# Antibody substitutions against a Sphingomonas HTH domain

The target was a Cro/C1-type HTH DNA-binding domain-containing protein from Sphingomonas.

Target sequence: MTAPLRPLPRLKQLAREINVTVPTLARVIGRSETYFRKRWNADTYLLDLPGEEIETLARFFGVPASELGG

Starting Fv, numbered sequentially along each chain: VH: QVQLVESGGGLVKPGGSLRLSCAASGFTISDALMNWVRQAPGKGLEWVGRIKIGTGSPTTDHAAPVKGRFAISRDDSENTLYLQMNSLKTEDTAVYYCTTKDQSEGGDVYLAFSVWGQGTMVTVSS VL: DIQMTQSPSSLSASVGDRVTITCRAGQSIFDLLNWYQQKPGKAPKLLIYAADELESGVPSRFSGSGSGTDFTLTISSLQREDFATYYCQQGVYLPSFGGGTKVEIK

The two are predicted to dock like this:
């Protein structure tokens, strides 16, 4: 039995730990702040990004992509 | 106003241990992503590790050559960062800097290092 | 860990010369590349962040460009105080630095 996957809350936790927010993370995945902010502010536990972008964020934080839904 | 001051460097034999300190002033250390960077004599800069933001039990990251031998911690009441170095090797000989982004600058962190201490020299030699 | 390849490792130049230093990342770091200047016996000093943003107080003769994997630091007209070693650094992954470029007087 595994805990439910919550990639967006996990992403927010990882970002808080190193004091990065939407501007930096948008740059990390090569997207506009508007594009990323929509995902950041979504009322969901899911992270609605292509797998490639999820893998990039996972590498940025040094965690397995599976933690972010990849 | 923002200042970092390293101390605790010195001469130590291979296999020995040493603890470096980095005293921070002008900001609260638990609000900052604190890093250690070293530079061997005549060589380039090498990132050593960091301690993440937050109180309680923040996690740390380390460079591969020091993982398992070095530990990063901080004392929030003393506003001081530490680097515990164990099982020291001659290749650990370097000036050790603590560094972070200047919190007074505002804005997002681009993981750049704008505040540096003066460094403290660690020599690992027989 | 991301390899950062910096070139040249050293160069000689005269005051007034245009100096160009390059940095290549082993995989895309987008525009999140930082540049530092270091003089002997001193801590590094941040010059440029996010590829092309000048840190406060840095002279406008310094400029940065690039994105993805290839980045350039340019000093448009070298001054006596610019003889130093320059490092690129990425923080997109666990931080890493380039090997440095020593700029020496000719």
């Amino acid at each position: 039995m595994t805990a439910p996957l919550r990639p967006l809350p996990r992403l927010k936790q990882l970002a808080r730990e190193i004091n990065v927010t939407v501007p930096t993370l948008a740059r990390v995945i090569g997207r506009s702040e508007t594009y990323f902010r929509k995902r950041w502010n979504a009322d969901t536990y899911l992270l609605d990004l292509p797998g490639e972008e999820i893998e990039t964020l996972a590498r940025f934080f040094g965690v397995p992509a599976s933690e972010l839904g990849g | 106003q923002v200042q970092l001051v390293e101390s605790g460097g010195g001469l130590v034999k291979p296999g020995g241990s040493l603890r470096l300190s980095c005293a921070a002033s002008g900001f609260t250390i638990s609000d900052a992503l604190m890093n250690w960077v070293r530079q061997a004599p005549g060589k380039g800069l090498e990132w050593v590790g960091r301690i993440k933001i937050g109180t309680g039990s923040p996690t740390t990251d380390h460079a591969a050559p020091v993982k398992g031998r070095f530990a990063i911690s901080r004392d929030d009441s003393e506003n001081t960062l530490y680097l515990q170095m164990n099982s020291l090797k001659t290749e650990d000989t370097a000036v050790y800097y603590c560094t972070t982004k200047d919190q007074s600058e505002g804005g997002d962190v681009y993981l750049a290092f704008s505040v540096w201490g003066q460094g403290t020299m660690v020599t690992v030699s027989s | 860990d991301i390899q950062m390849t910096q070139s040249p490792s050293s160069l000689s130049a005269s005051v007034g010369d245009r100096v160009t230093i390059t940095c290549r990342a082993g995989q895309s770091i987008f525009d999140l590349l930082n540049w530092y200047q270091q003089k002997p016996g001193k801590a590094p000093k941040l010059l440029i962040y996010a590829a092309d943003e000048l840190e406060s107080g840095v002279p406008s003769r310094f400029s940065g460009s690039g994105s993805g994997t290839d980045f350039t630091l340019t000093i448009s007209s070298l001054q006596r105080e610019d003889f130093a070693t320059y490092y690129c650094q990425q923080g997109v992954y666990l931080p890493s630095f380039g090997g440095g470029t020593k700029v020496e007087i000719k």

Every structure here, and every gain, loss or lack of effect, was computed rather than measured.

## Design 1: VL L32G

VL L32, in CDR-L1, lightly touched target helix residues T24, R27 and V28. Glycine was predicted to impair binding relative to the parent, the best design so far. The complex could not be modelled reliably, but removing the side chain may have left a gap or loosened the loop.

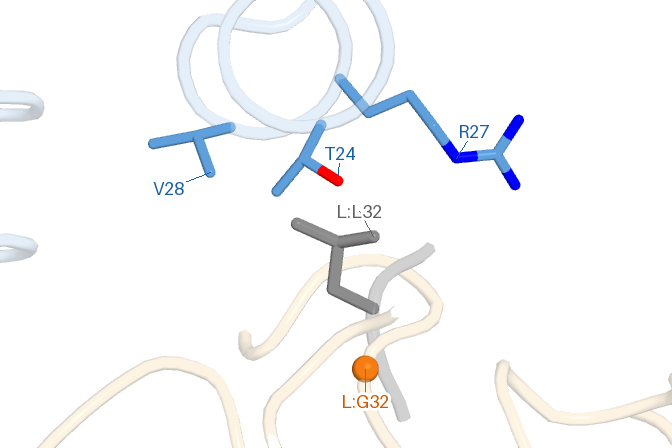
VL L32G beside target T24, R27 and V28, with the old side chain gray, the new one orange and target residues blue. These views use one predicted model apiece and draw its polar contacts as dashes; the text counts only contacts that most of the models share.

## Design 2: VH L33M

VH L33, in CDR-H1, rested against target I18. Methionine was predicted to be harmless, though no better, and the parent stayed. It kept the I18 contact, suggesting that another flexible hydrophobic side chain of similar size could serve.

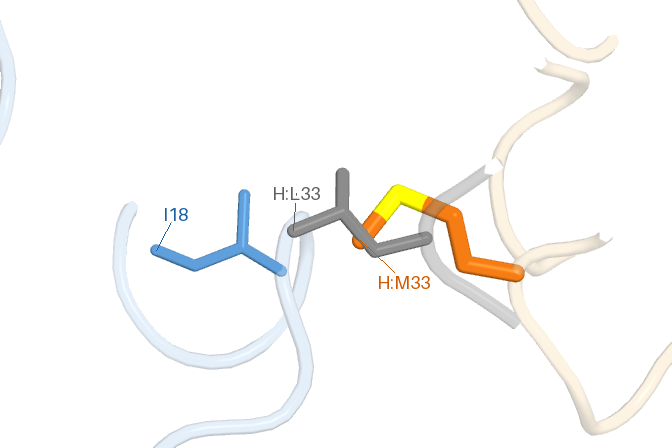
VH L33M beside target I18.

## Design 3: VH L33W / VL F30P

VH L33 met target I18, while VL F30, in CDR-L1, lay against target V28 and T56. The pair was predicted to be harmful, and its placement was uncertain. Tryptophan might have crowded the site, or proline distorted the loop, but their effects could not be separated.

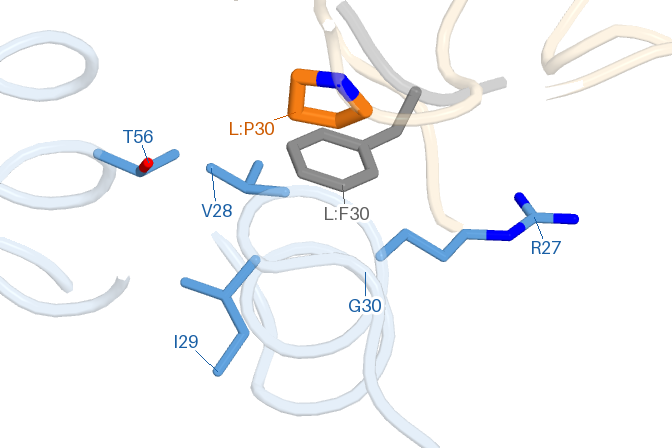
VL F30P near target R27, V28, I29, G30 and T56.

## Design 4: VH I53K

VH I53, in CDR-H2, contacted target E17, I18 and N19, and its backbone hydrogen-bonded to that of E17. Lysine was predicted to impair binding. No dependable pose emerged; perhaps nonpolar packing mattered more here than a positive charge near the glutamate.

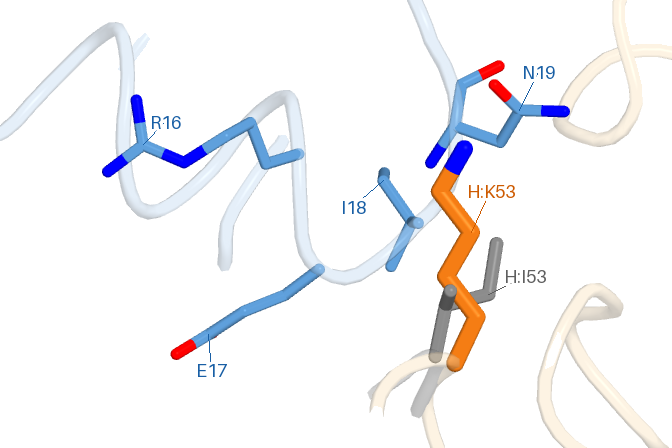
VH I53K laid onto the parent's pose, near target R16, E17, I18 and N19.

## Design 5: VL V92F

VL V92, in CDR-L3, touched target F60. Phenylalanine was predicted to improve binding, and this design became the parent. The ring reached target T56 and R59 as well as F60, probably covering helix surface that valine was too short to reach.

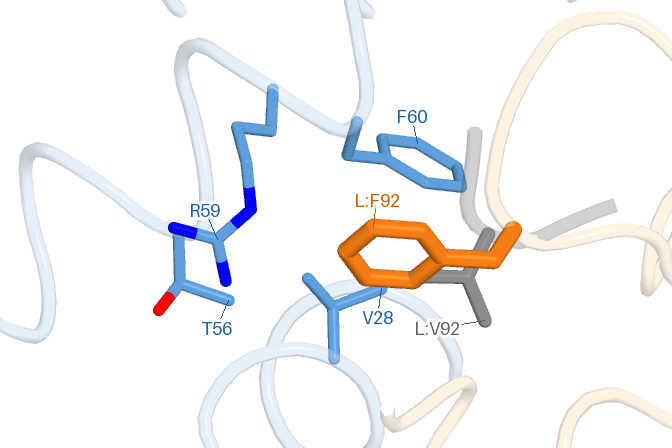
VL V92F with target V28, T56, R59 and F60.

## Design 6: VL D31T

VL D31, in CDR-L1, packed against target R27 and formed a salt bridge with it. Threonine was predicted to be helpful and was carried forward. It hydrogen-bonded to R27, and neighboring VL L32 now packed against that arginine. Exposed salt bridges often contribute little, so the closer packing may have outweighed the lost charge pair.

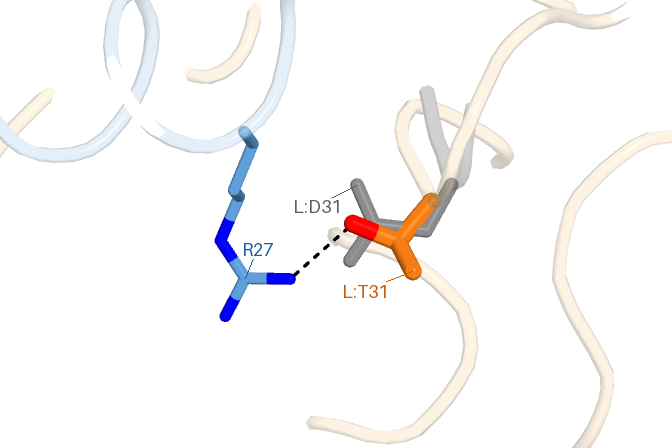
VL D31T beside target R27.

## Design 7: VH L111F

VH L111, in CDR-H3, sat against target V20 and F60. The larger phenylalanine was predicted to impair binding. It added target I18 to those contacts, but VL L32 lost target R27 and VL Y93 lost target G62. Extra bulk may have shifted VL away from its best fit.

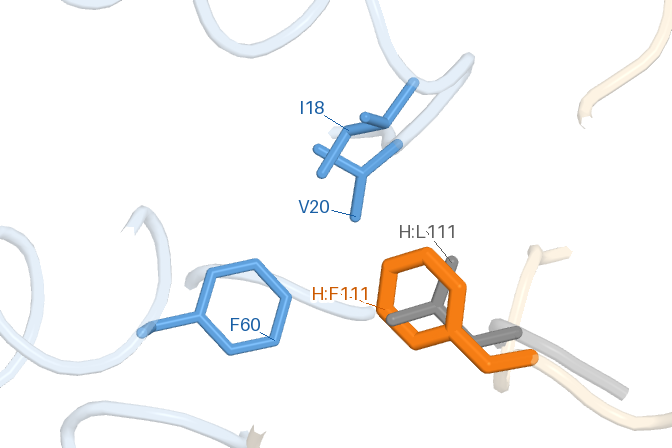
VH L111F among target I18, V20 and F60.

## Design 8: VH G107D/V109T

In CDR-H3, VH G107 had no stable target contact, and VH V109 leaned on target loop residue N19. Together the substitutions were predicted to improve binding, giving a new parent.

VH D107 only grazed target N19, V20 and T21. VH T109 kept the packing and hydrogen-bonded to the N19 backbone through both its own backbone and its hydroxyl, a group valine lacks. VH D31 also gained a hydrogen bond to N19. These bonds plausibly offset packing lost by VH Y110 and VL F92, although neither substitution was tried alone.

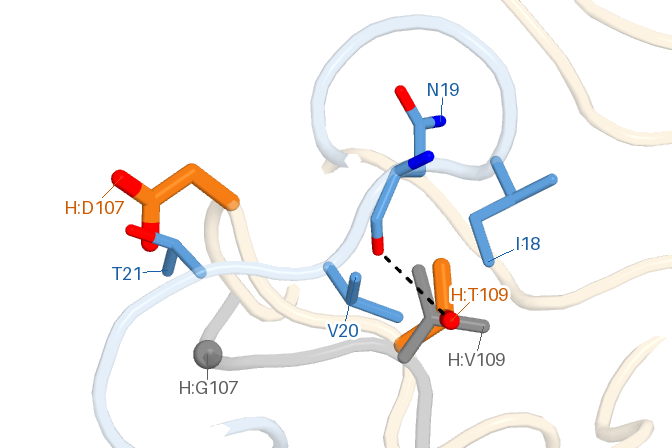
VH G107D/V109T near target I18, N19, V20 and T21.

## Design 9: VL L32H

By now VL L32 packed against target T24, R27 and V28. Histidine was predicted to be very harmful. With no trustworthy pose the cause remained unclear, but a rigid, polar ring may have suited this surface poorly. Like the glycine result, this pointed to a need for an aliphatic side chain.

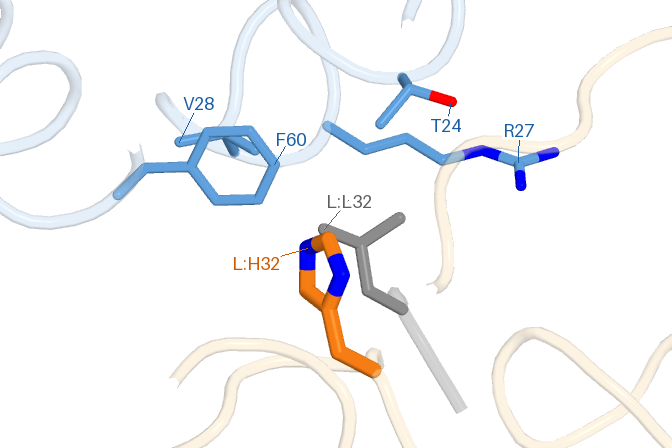
VL L32H near target T24, R27, V28 and F60.

## Design 10: VL F92L

In the current parent, VL F92 contacted target V28 and T56. Shrinking it to leucine was predicted to impair binding. Leucine touched V28 and F60 but lost T56, and VL F30 lost target I29. Valine had also missed T56, suggesting that the ring's reach mattered.

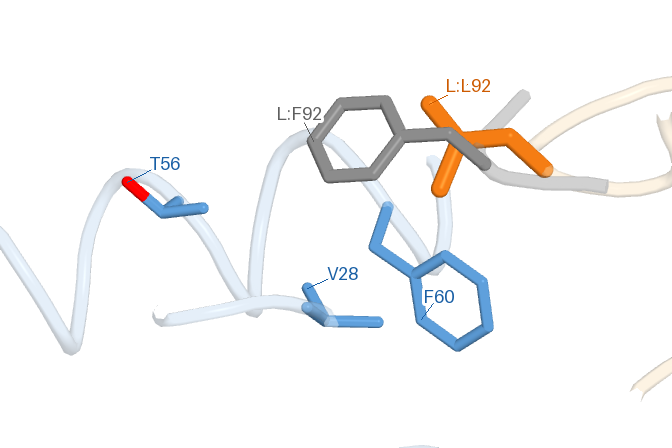
VL F92L with target V28, T56 and F60.

## Design 11: VL T31W/Y93E

VL T31 now only brushed target R27, and VL Y93, in CDR-L3, lay against target R59. The combination was predicted to be harmful. Tryptophan spread over target T24, R27 and V28, and glutamate formed a salt bridge with R59. However, VH D108 lost its packing on target P23 and its hydrogen bond to the target T24 backbone. The new contacts may have come at the expense of the CDR-H3 fit.

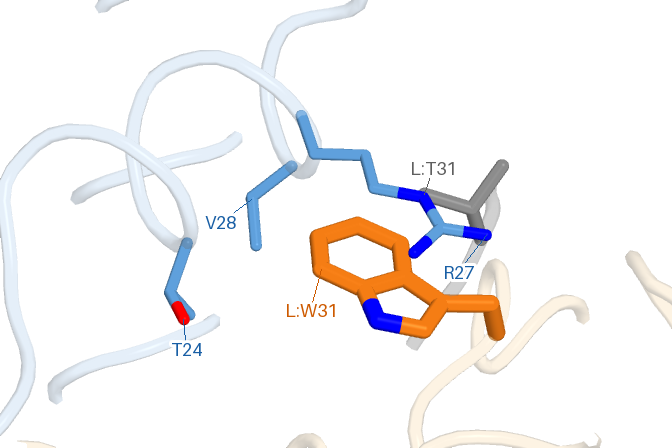
VL T31W with target T24, R27 and V28.

## Design 12: VH Q103E

VH Q103, in CDR-H3, hydrogen-bonded to target N19. Glutamate was predicted to impair binding, though with some doubt, and was not kept. The bond survived, but VH D31 lost its own bond to N19 and VH I53 lost target I18. The added charge may have unsettled these neighbors.

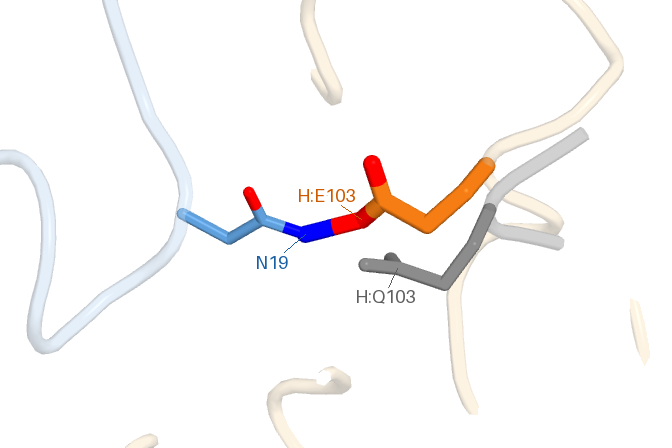
VH Q103E beside target N19.

## Design 13: VH D108N

VH D108, in CDR-H3, packed on target V20, T21, P23 and T24, hydrogen-bonding to the T21 and T24 backbones and the T24 side chain. Its amide counterpart was predicted to be harmful. Asparagine bonded instead to the target I18 and N19 backbones, while VH T109 lost its bonds to N19. A carboxylate suits the free backbone NH groups at a helix's start, which may explain why aspartate held the loop in place.

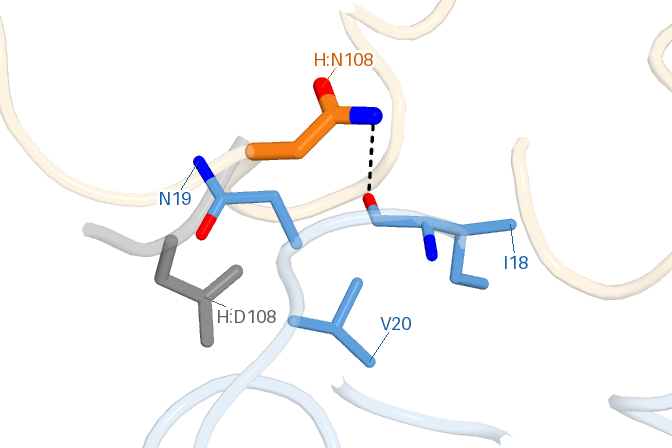
VH D108N with target I18, N19 and V20, the parent laid onto the new pose.

## Design 14: VH L111I / VL F30E

VH L111 contacted target V20 and F60, and VL F30 covered target R27 through G30. This pairing was predicted to impair binding severely. Isoleucine merely skimmed target I18, glutamate retained only target V28, and VH D108 lost some contacts. Hydrophobic packing shrank at both sites, so either substitution could have been responsible.

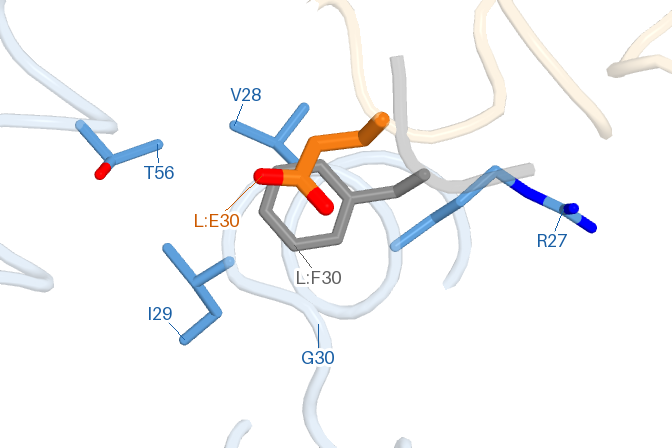
VL F30E near target R27, V28, I29, G30 and T56.

## Design 15: VH I53L / VL L32I

VH I53 contacted target E17, I18 and N19, and VL L32 contacted target T24, R27 and V28. The two swaps were predicted to be helpful and were kept. VH L53 preserved the backbone bond to E17 but lost I18, VL I32 lost T24, and VL F92 regained target F60. Both sites stayed aliphatic, but the contacts did not clearly explain the gain or assign it to either swap.

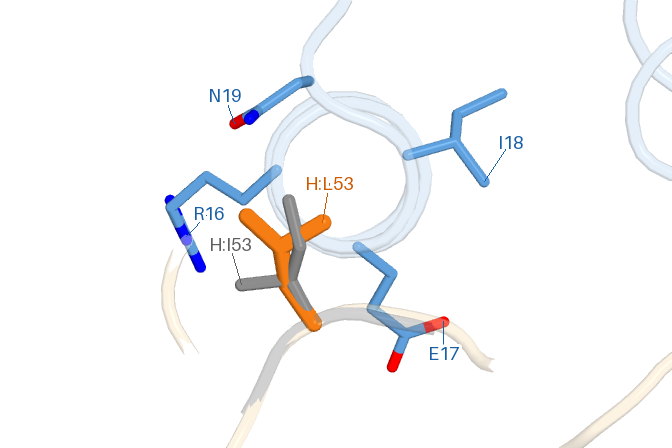
VH I53L near target R16, E17, I18 and N19.

## What the predictions favor

Design 15 was the best overall, carrying VH I53L/G107D/V109T and VL D31T/L32I/V92F. It had a confidently modelled interface and was predicted to bind far better than the starting Fv.

Final Fv: VH: QVQLVESGGGLVKPGGSLRLSCAASGFTISDALMNWVRQAPGKGLEWVGRIKLGTGSPTTDHAAPVKGRFAISRDDSENTLYLQMNSLKTEDTAVYYCTTKDQSEGDDTYLAFSVWGQGTMVTVSS VL: DIQMTQSPSSLSASVGDRVTITCRAGQSIFTILNWYQQKPGKAPKLLIYAADELESGVPSRFSGSGSGTDFTLTISSLQREDFATYYCQQGFYLPSFGGGTKVEIK

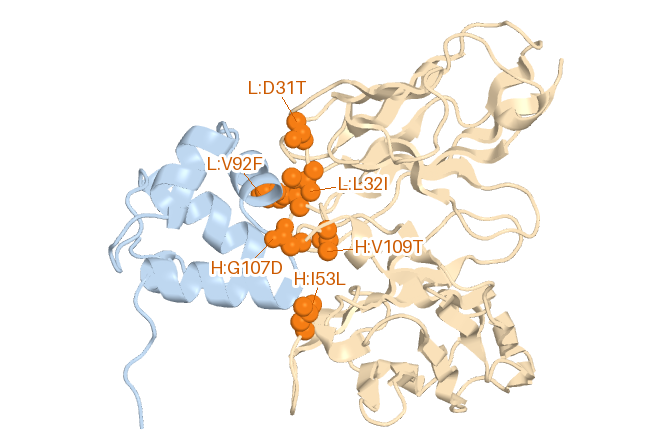
The final complex, with the target pale blue, the binder pale orange and side chains that differ from the start as orange spheres.

Along target N19 to T24, the predictions favored hydrogen bonding from aspartate at VH 108 and threonine at VH 109, the latter introduced with VH D107. Target E17 and I18 suited medium-sized hydrophobic residues at VH 33 and 53, and target V20 and F60 suited leucine at VH 111. Across target V28, T56 and F60, the predictions favored phenylalanine at VL 92, flanked by the original VL F30. Beside target R27, they favored leucine or isoleucine at VL 32 and threonine at VL 31.

Substitutions to avoid on this evidence were glycine or histidine at VL 32, lysine at VH 53, asparagine at VH 108, phenylalanine at VH 111, a smaller side chain at VL 92 and probably glutamate at VH 103. Added bulk or a new salt bridge was no guarantee of a predicted gain when neighboring contacts were lost.